# Designing a nanobody against a DUF3168 protein

The target is a DUF3168 domain-containing protein from Staphylococcus pseudintermedius.

Target sequence: MLSPQLQIYNYVFKKLQGYGASVIGVKDIKRTIPYPFYMVQRSQNTKSHETLDMYSGNISLMIHLYSLADDELKHDKYLRIADKIVSSPFNLDGYQVVTLSVDFKTLIDNTTNACLLHSVLTVEFKVY

Starting nanobody, numbered sequentially along the chain: EVQLVESGGGLVQPGGSLRLSCTASGMVSNILMMGWYRQAPGNQRELAATIFSSGLINYADSVKGRFTISRDKNTVYLQMNSLKPEDTAVYYCHLIRSVSRRDVGLYWGQGTQVTVSS

Computed backbone of the complex, before any changes:
Amino acid sequence: MLSPQLQIYNYVFKKLQGYGASVIGVKDIKRTIPYPFYMVQRSQNTKSHETLDMYSGNISLMIHLYSLADDELKHDKYLRIADKIVSSPFNLDGYQVVTLSVDFKTLIDNTTNACLLHSVLTVEFKVY
Amino acid sequence: EVQLVESGGGLVQPGGSLRLSCTASGMVSNILMMGWYRQAPGNQRELAATIFSSGLINYADSVKGRFTISRDKNTVYLQMNSLKPEDTAVYYCHLIRSVSRRDVGLYWGQGTQVTVSS
Repeated sequence: MLSPQLQIYNYVFKKLQGYGASVIGVKDIKRTIPYPFYMVQRSQNTKSHETLDMYSGNISLMIHLYSLADDELKHDKYLRIADKIVSSPFNLDGYQVVTLSVDFKTLIDNTTNACLLHSVLTVEFKVY
Repeated sequence: EVQLVESGGGLVQPGGSLRLSCTASGMVSNILMMGWYRQAPGNQRELAATIFSSGLINYADSVKGRFTISRDKNTVYLQMNSLKPEDTAVYYCHLIRSVSRRDVGLYWGQGTQVTVSS
């Protein structure tokens, strides 16, 4: 049985792939990927105690979205897609999961050869 | 074309420290992200730490407070303190850069072994 952290990561990664933007994963070797794209990063839970009948833990996930700055409307659509995916109920094998929060941050990145929108969704899940 | 060269791995006792470095050579402009992923035997490659051109930094929870990522131009560093046997893995440098105004490129280093044991 996979960890709840890996199950959440795999679910979100797979769901994001269904909407036309590329999704960067750890298996992508020597690829060129067009804008817009997602990158999913998990930030791990801390299990609290082994004395409880059922362990609870918080799991943090970050979804990055990069778009060309001229594509603001498309960027917003892909943000809303990501929000819907992480906010909708889904099932884990051997665990219950609830979305606690989704936090959005958008930055303009002018440091490269392209002016980019860079958004980060920080998602907190509770797992039982 | 872009090559990532890691260094700084080795054998260290629990509680010890190591500093990894990774230098990007070749066509090294327009870097969006540099970072470190790690892979223990029998496991999948997982995030350790990433630093973005925007200044954002993301750590795996398992290393927060013990690892510090920093970047100086084309070189990314990972300062690893209070090392535990669980940190034993091959550490891979990862880089994402804007190849054109429409595309990004993804690059991985060859990896450097970190072993934490008494």

Binding was never measured; every structure and outcome here is a computed prediction.

## Round 1: Phe52Arg + Ser98Asp

The binder's Phe52, in CDR2, rests against the target's Met39, His64 and His118. Ser98, in CDR3, hydrogen-bonds to the target's Tyr35 and Asn113. Would these changes make binding worse or better?

Prediction: Far worse.

No reliable pose emerges. Arginine probably suits the phenyl ring's partly nonpolar site poorly, though this round cannot separate the changes.

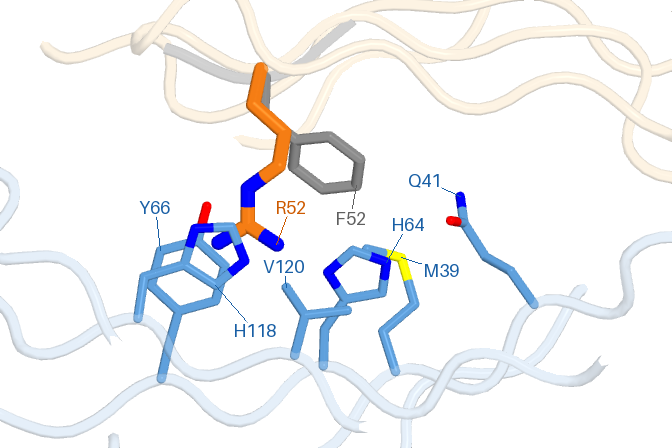
Phe52Arg overlaid on the earlier pose near Met39, His64 and His118, with the old side chain gray, the new one orange and target residues blue. These views use one predicted model apiece and draw its polar contacts as dashes; the text goes by what most predictions agree on, which may be fewer bonds.

## Round 2: Arg101Ser

Arg101, in CDR3, only grazes the target's Tyr35, Leu68, Asn113 and Ala114. Is binding better with serine, or not?

Prediction: Not better; about unchanged.

Serine skims the same residues, suggesting that the long side chain contributes little here. The starting design stays.

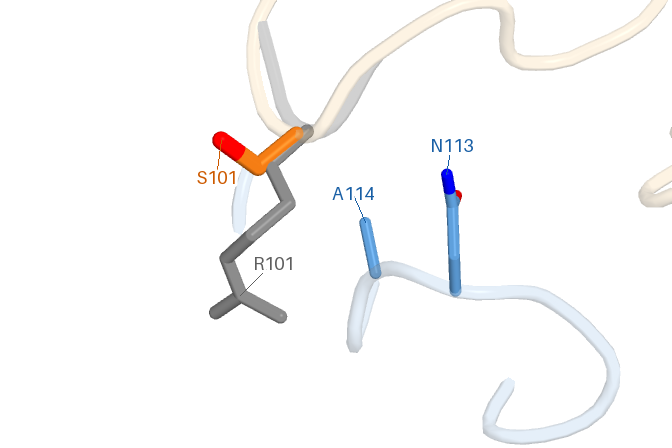
Arg101Ser beside the target's Asn113 and Ala114.

## Round 3: Leu32Arg + Leu106Tyr

Leu32, in CDR1, touches the target's Tyr66, Thr112 and Leu116. Leu106, in CDR3, meets the target's Ile24 and Asp28 and bonds backbone to backbone with Arg31. Relative to the running best, is this variant tighter or looser?

Prediction: Much looser.

Tyr106 adds contacts, while Arg32 hydrogen-bonds to Thr112 but leaves Tyr66. The binder's Ser53 and Ser98 lose bonds to Thr111 and Asn113. Either larger side chain may unsettle the fit.

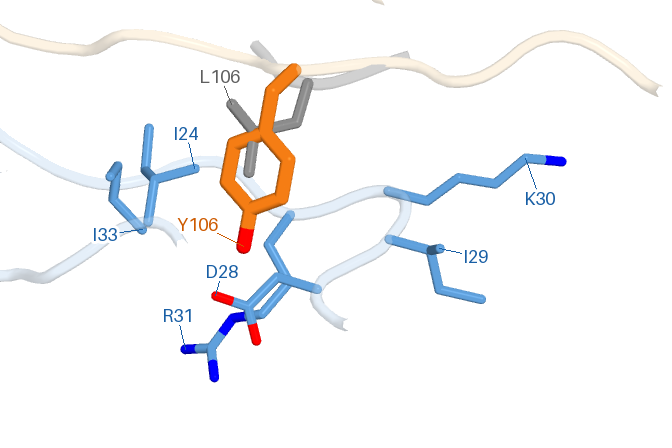
Leu106Tyr with the target's Ile24, Asp28, Arg31 and Ile33.

## Round 4: Ser53Pro + Ile96Leu + Val99Glu

Ser53, in CDR2, hydrogen-bonds to the target's Asp109 and Thr111. In CDR3, Ile96 touches the target's Met39, and Val99 brushes Asn113. Is binding impaired by this trio?

Prediction: No, it is roughly preserved.

Pro53 trades the hydrogen bonds for packing against Thr111, Leu96 additionally reaches Ile24 and Phe37, and Glu99 stays peripheral. Gains and losses may cancel, and nothing is kept.

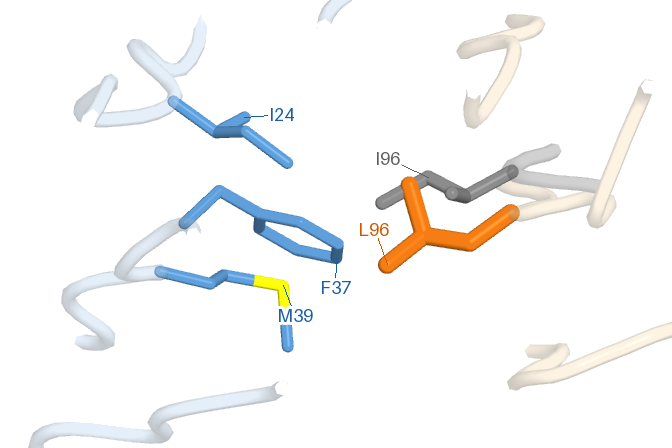
Ile96Leu among the target's Ile24, Phe37 and Met39.

## Round 5: Ile31Ser + Leu32Val + Ser98Ile

Ile31, in CDR1, lies at the edge of the target's Thr112. Leu32 meets Tyr66, Thr112 and Leu116, and Ser98 bonds to Tyr35 and Asn113. With these changes, would the complex be more or less stable?

Prediction: Less stable.

Ser31 remains marginal, and the shorter Val32 retains only Tyr66. Ile98 leans on Thr112 and Ala114, but its side chain cannot hydrogen-bond. Lost reach and lost polarity could both matter.

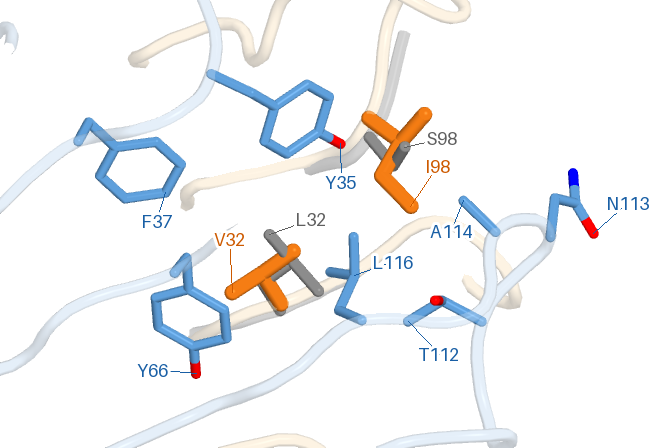
Ser98Ile and Leu32Val near the target's Tyr35, Tyr66, Thr112, Asn113 and Leu116.

## Round 6: Leu56Met + Val104His + Leu106Pro

Leu56, in CDR2, scarcely meets the target. Val104, in CDR3, nestles against the target's Ile33, Tyr35 and Phe37 and forms a backbone bond with Ile33, as Leu106 does with Arg31. Say whether these changes raise binding.

Prediction: They don't; they lower it sharply.

The model finds no dependable pose. Proline lacks a backbone NH and histidine is bulkier and more polar than valine, so either could disrupt this backbone pairing.

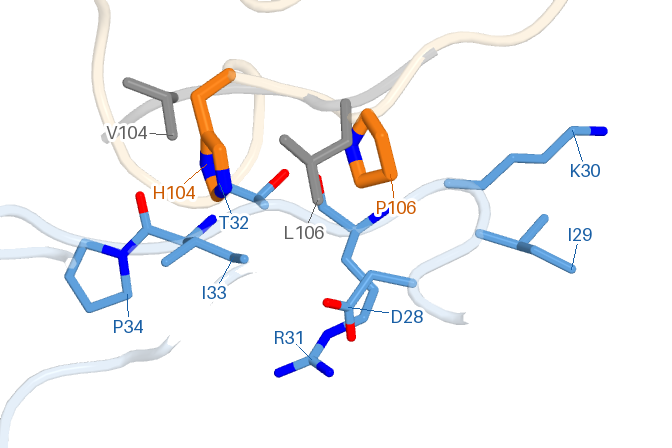
Val104His and Leu106Pro overlaid on the earlier pose, along the target's Asp28 to Pro34.

## Round 7: Ser98Asp + Gly105Leu

Ser98 still bonds to the target's Tyr35 and Asn113, while Gly105, in CDR3, hardly touches Arg31. Would this pair make binding worse or better?

Prediction: Neither, to any clear degree.

Asp98 keeps a hydrogen bond to Tyr35, and Leu105 meets Thr32. Neither is adopted, but aspartate being tolerated here points to Phe52Arg as the likelier problem in round 1.

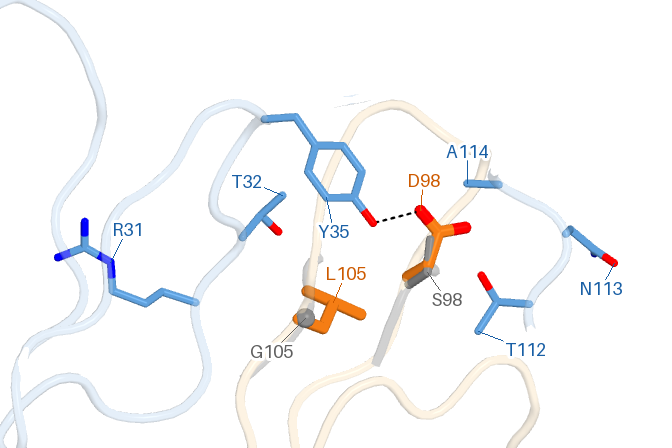
Ser98Asp and Gly105Leu near the target's Arg31, Thr32, Tyr35 and Asn113.

## Round 8: Phe52Ile

Phe52 spans the target's Met39, His64 and His118. Is binding better with isoleucine, or not?

Prediction: No, it is worse.

Ile52 reaches only His118, and a new contact between the binder's Met33 and Met39 does not compensate. Hydrophobicity alone seems insufficient; the broad, flat ring probably matters.

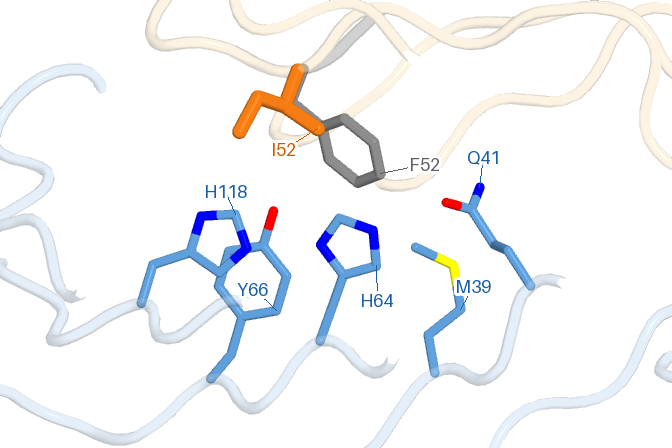
Phe52Ile facing the target's Met39, His64 and His118.

## Round 9: Ser54Ile

Ser54, in CDR2, sits just at the reach of the target's Leu107, Asp109 and His118. Is the isoleucine variant tighter or looser than the running best?

Prediction: Neither; affinity is about the same.

Ile54 packs against all three, yet extra contact with this partly polar patch apparently earns little. Serine stays.

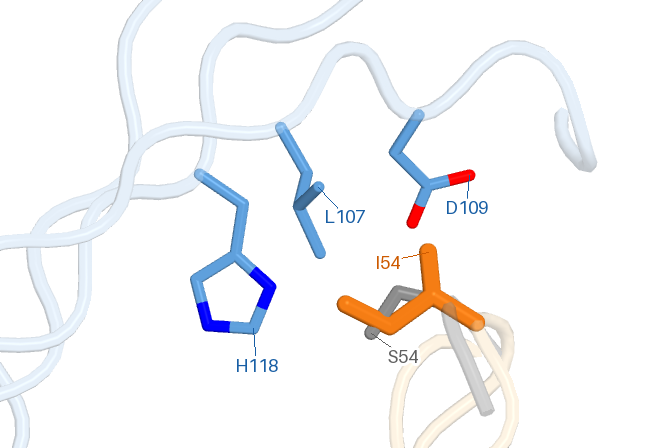
Ser54Ile beside the target's Leu107, Asp109 and His118.

## Round 10: Ser54Asp + Asp103Tyr

Ser54 again has only faint contacts, and Asp103, in CDR3, lies against the target's Thr32. Is binding impaired by this pair?

Prediction: Not at all; it is enhanced.

Asp54 touches Leu107 and Asp109 and hydrogen-bonds to His118, while Tyr103 covers Pro34 as well as Thr32. The new bond, the ring's packing or both may outweigh repulsion between Asp54 and Asp109. This becomes the running best.

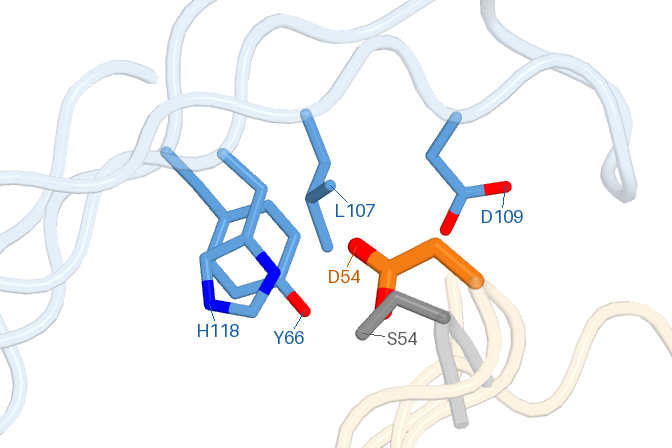
Ser54Asp with the target's Leu107, Asp109 and His118.

## Round 11: Leu106Gln

In the running best, Leu106 touches the target's Ile24 and Ile33 and keeps its backbone bond with Arg31. With glutamine, would the complex be more or less stable?

Prediction: More stable.

Gln106 gives up Ile24, retains the other contacts and adds a hydrogen bond to the backbone of Lys30. Its amide probably suits this target loop because it can bond to exposed backbone, although contacts elsewhere shift too. The change is carried forward.

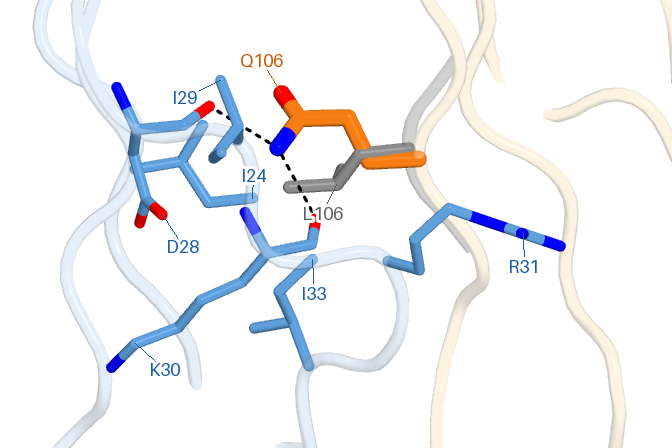
Leu106Gln near the target's Ile24, Lys30, Arg31 and Ile33.

## Round 12: Tyr59Ser + Val104Leu

Tyr59, in CDR2, merely brushes the target's Ser43. Val104 fits against Ile33, Tyr35 and Phe37, with its backbone bond to Ile33. Say whether this pair raises binding.

Prediction: It doesn't; binding falls steeply.

Ser59 makes no lasting contact. Leu104 loses Tyr35 and the backbone bond, and the binder's Ser98 and Val99 lose backbone bonds to Asn113. The longer leucine may displace CDR3, though losing Tyr59 could also contribute.

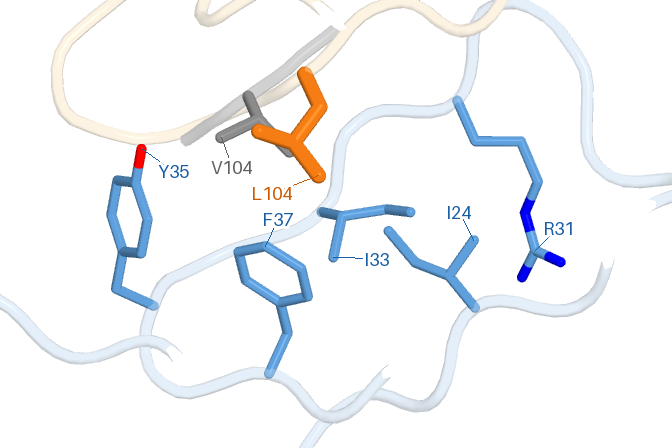
Val104Leu against the target's Ile33, Tyr35 and Phe37.

## Round 13: Ser53Leu + Val104Asp

Ser53 bonds to the target's Asp109 and Thr111, and Val104 occupies the patch formed by Ile33, Tyr35 and Phe37. Would these changes make binding worse or better?

Prediction: Far worse.

No trustworthy pose results. Round 4 tolerated losing the Ser53 bonds, so suspicion falls mainly on placing a charge against that nonpolar patch, though leucine's bulk may also hurt.

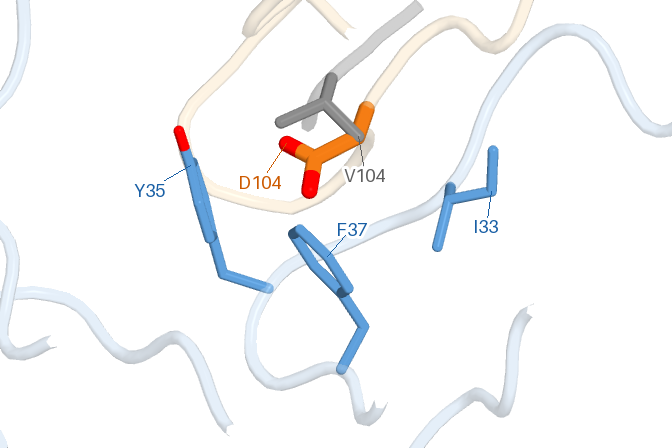
Val104Asp overlaid on the earlier pose beside the target's Ile33, Tyr35 and Phe37.

## Round 14: Arg102Lys

Arg102, in CDR3, bonds backbone to backbone with the target's Tyr35. Is binding better with lysine, or not?

Prediction: Not better; essentially unchanged.

Lysine keeps both that bond and the positive charge, which likely explains the tie. Arginine stays.

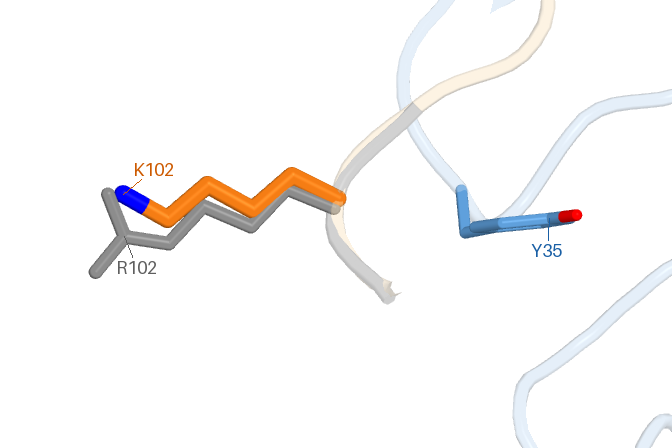
Arg102Lys beside the target's Tyr35.

## Round 15: Met33Leu + Asn58Val + Gly105Glu

Met33, in CDR1, touches the target's Met39 and Tyr66. Asn58, in CDR2, bonds to Gln41 and meets Met62, while Gly105 grazes Arg31. Is this variant tighter or looser than the running best?

Prediction: Tighter.

Leu33 retains only Met39, Val58 only Met62, and Glu105 now lies against Arg31. The binder's framework residues Glu46 and Leu47 gain bonds to the backbone of the target's Gln44 and Arg42. Closer framework seating or favorable charge near Arg31 may help, but no single change can be credited. All three are kept.

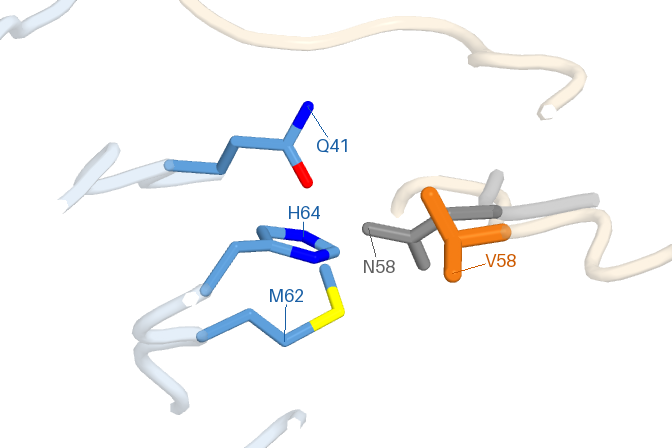
Asn58Val near the target's Gln41, Met62 and His64.

## Round 16: Glu105Thr + Gln106Arg

Glu105 rests on the target's Arg31, and Gln106 now bonds to the backbone of Asp28, Lys30 and Arg31. Is binding impaired by this pair?

Prediction: No, it is about preserved.

Thr105 makes only slight contact. Arg106 loses the Lys30 bond but touches Ile24, bonds to the backbone of Gly25 and Asp28, and forms a salt bridge with Asp28. The trade looks roughly even, and neither change is kept.

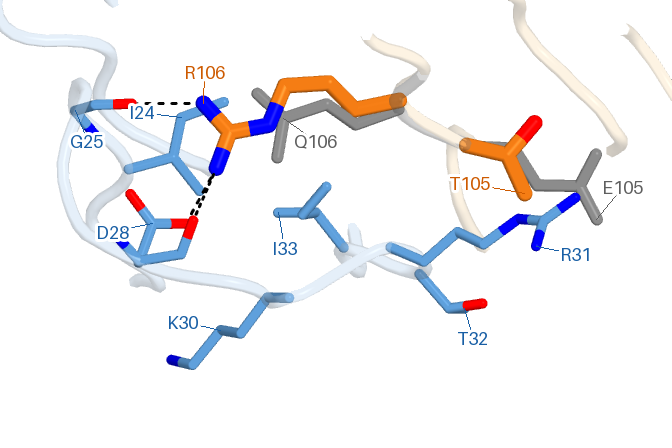
Gln106Arg and Glu105Thr near the target's Ile24, Gly25, Asp28 and Arg31.

## What this target wants from a binder

The best design comes from round 15 and carries Met33Leu + Ser54Asp + Asn58Val + Asp103Tyr + Gly105Glu + Leu106Gln. It is predicted to bind far better than the start, with a confidently modelled interface.

Final sequence: EVQLVESGGGLVQPGGSLRLSCTASGMVSNILLMGWYRQAPGNQRELAATIFSDGLIVYADSVKGRFTISRDKNTVYLQMNSLKPEDTAVYYCHLIRSVSRRYVEQYWGQGTQVTVSS

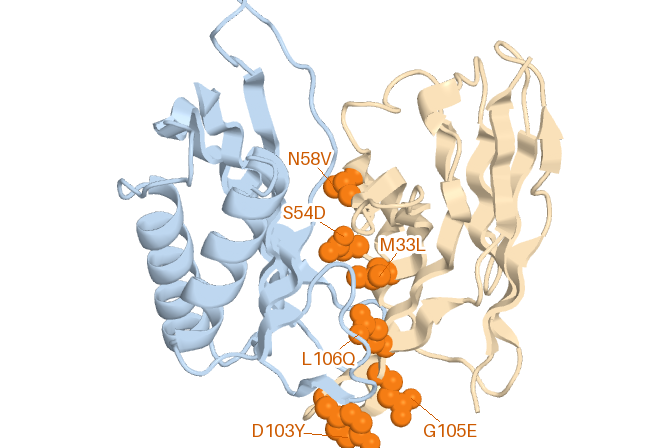
The final complex, with the target pale blue, the binder pale orange and side chains that differ from the start as orange spheres.

The predictions favor a CDR3 whose backbone pairs with the target's Arg31, Ile33 and Tyr35 through positions 106, 104 and 102. They favor compact, nonpolar valine at 104 and a long polar side chain, such as glutamine, at 106. In CDR2 they favor an aromatic ring at 52, across the target's Met39, His64 and His118.

Less certainly, they favor leucine at 32 and a small hydrogen-bonding residue at 98. Asp54 and Tyr103 are supported only as a pair, and Leu33, Val58 and Glu105 only as a trio.

The predictions argue against replacing Phe52 or Val104, and cast doubt on arginine at 32 and proline or tyrosine at 106, although only Phe52Ile among these was tested alone. Added contact by itself is not enough: the modelled gains come with the backbone pairing and the aromatic anchor intact.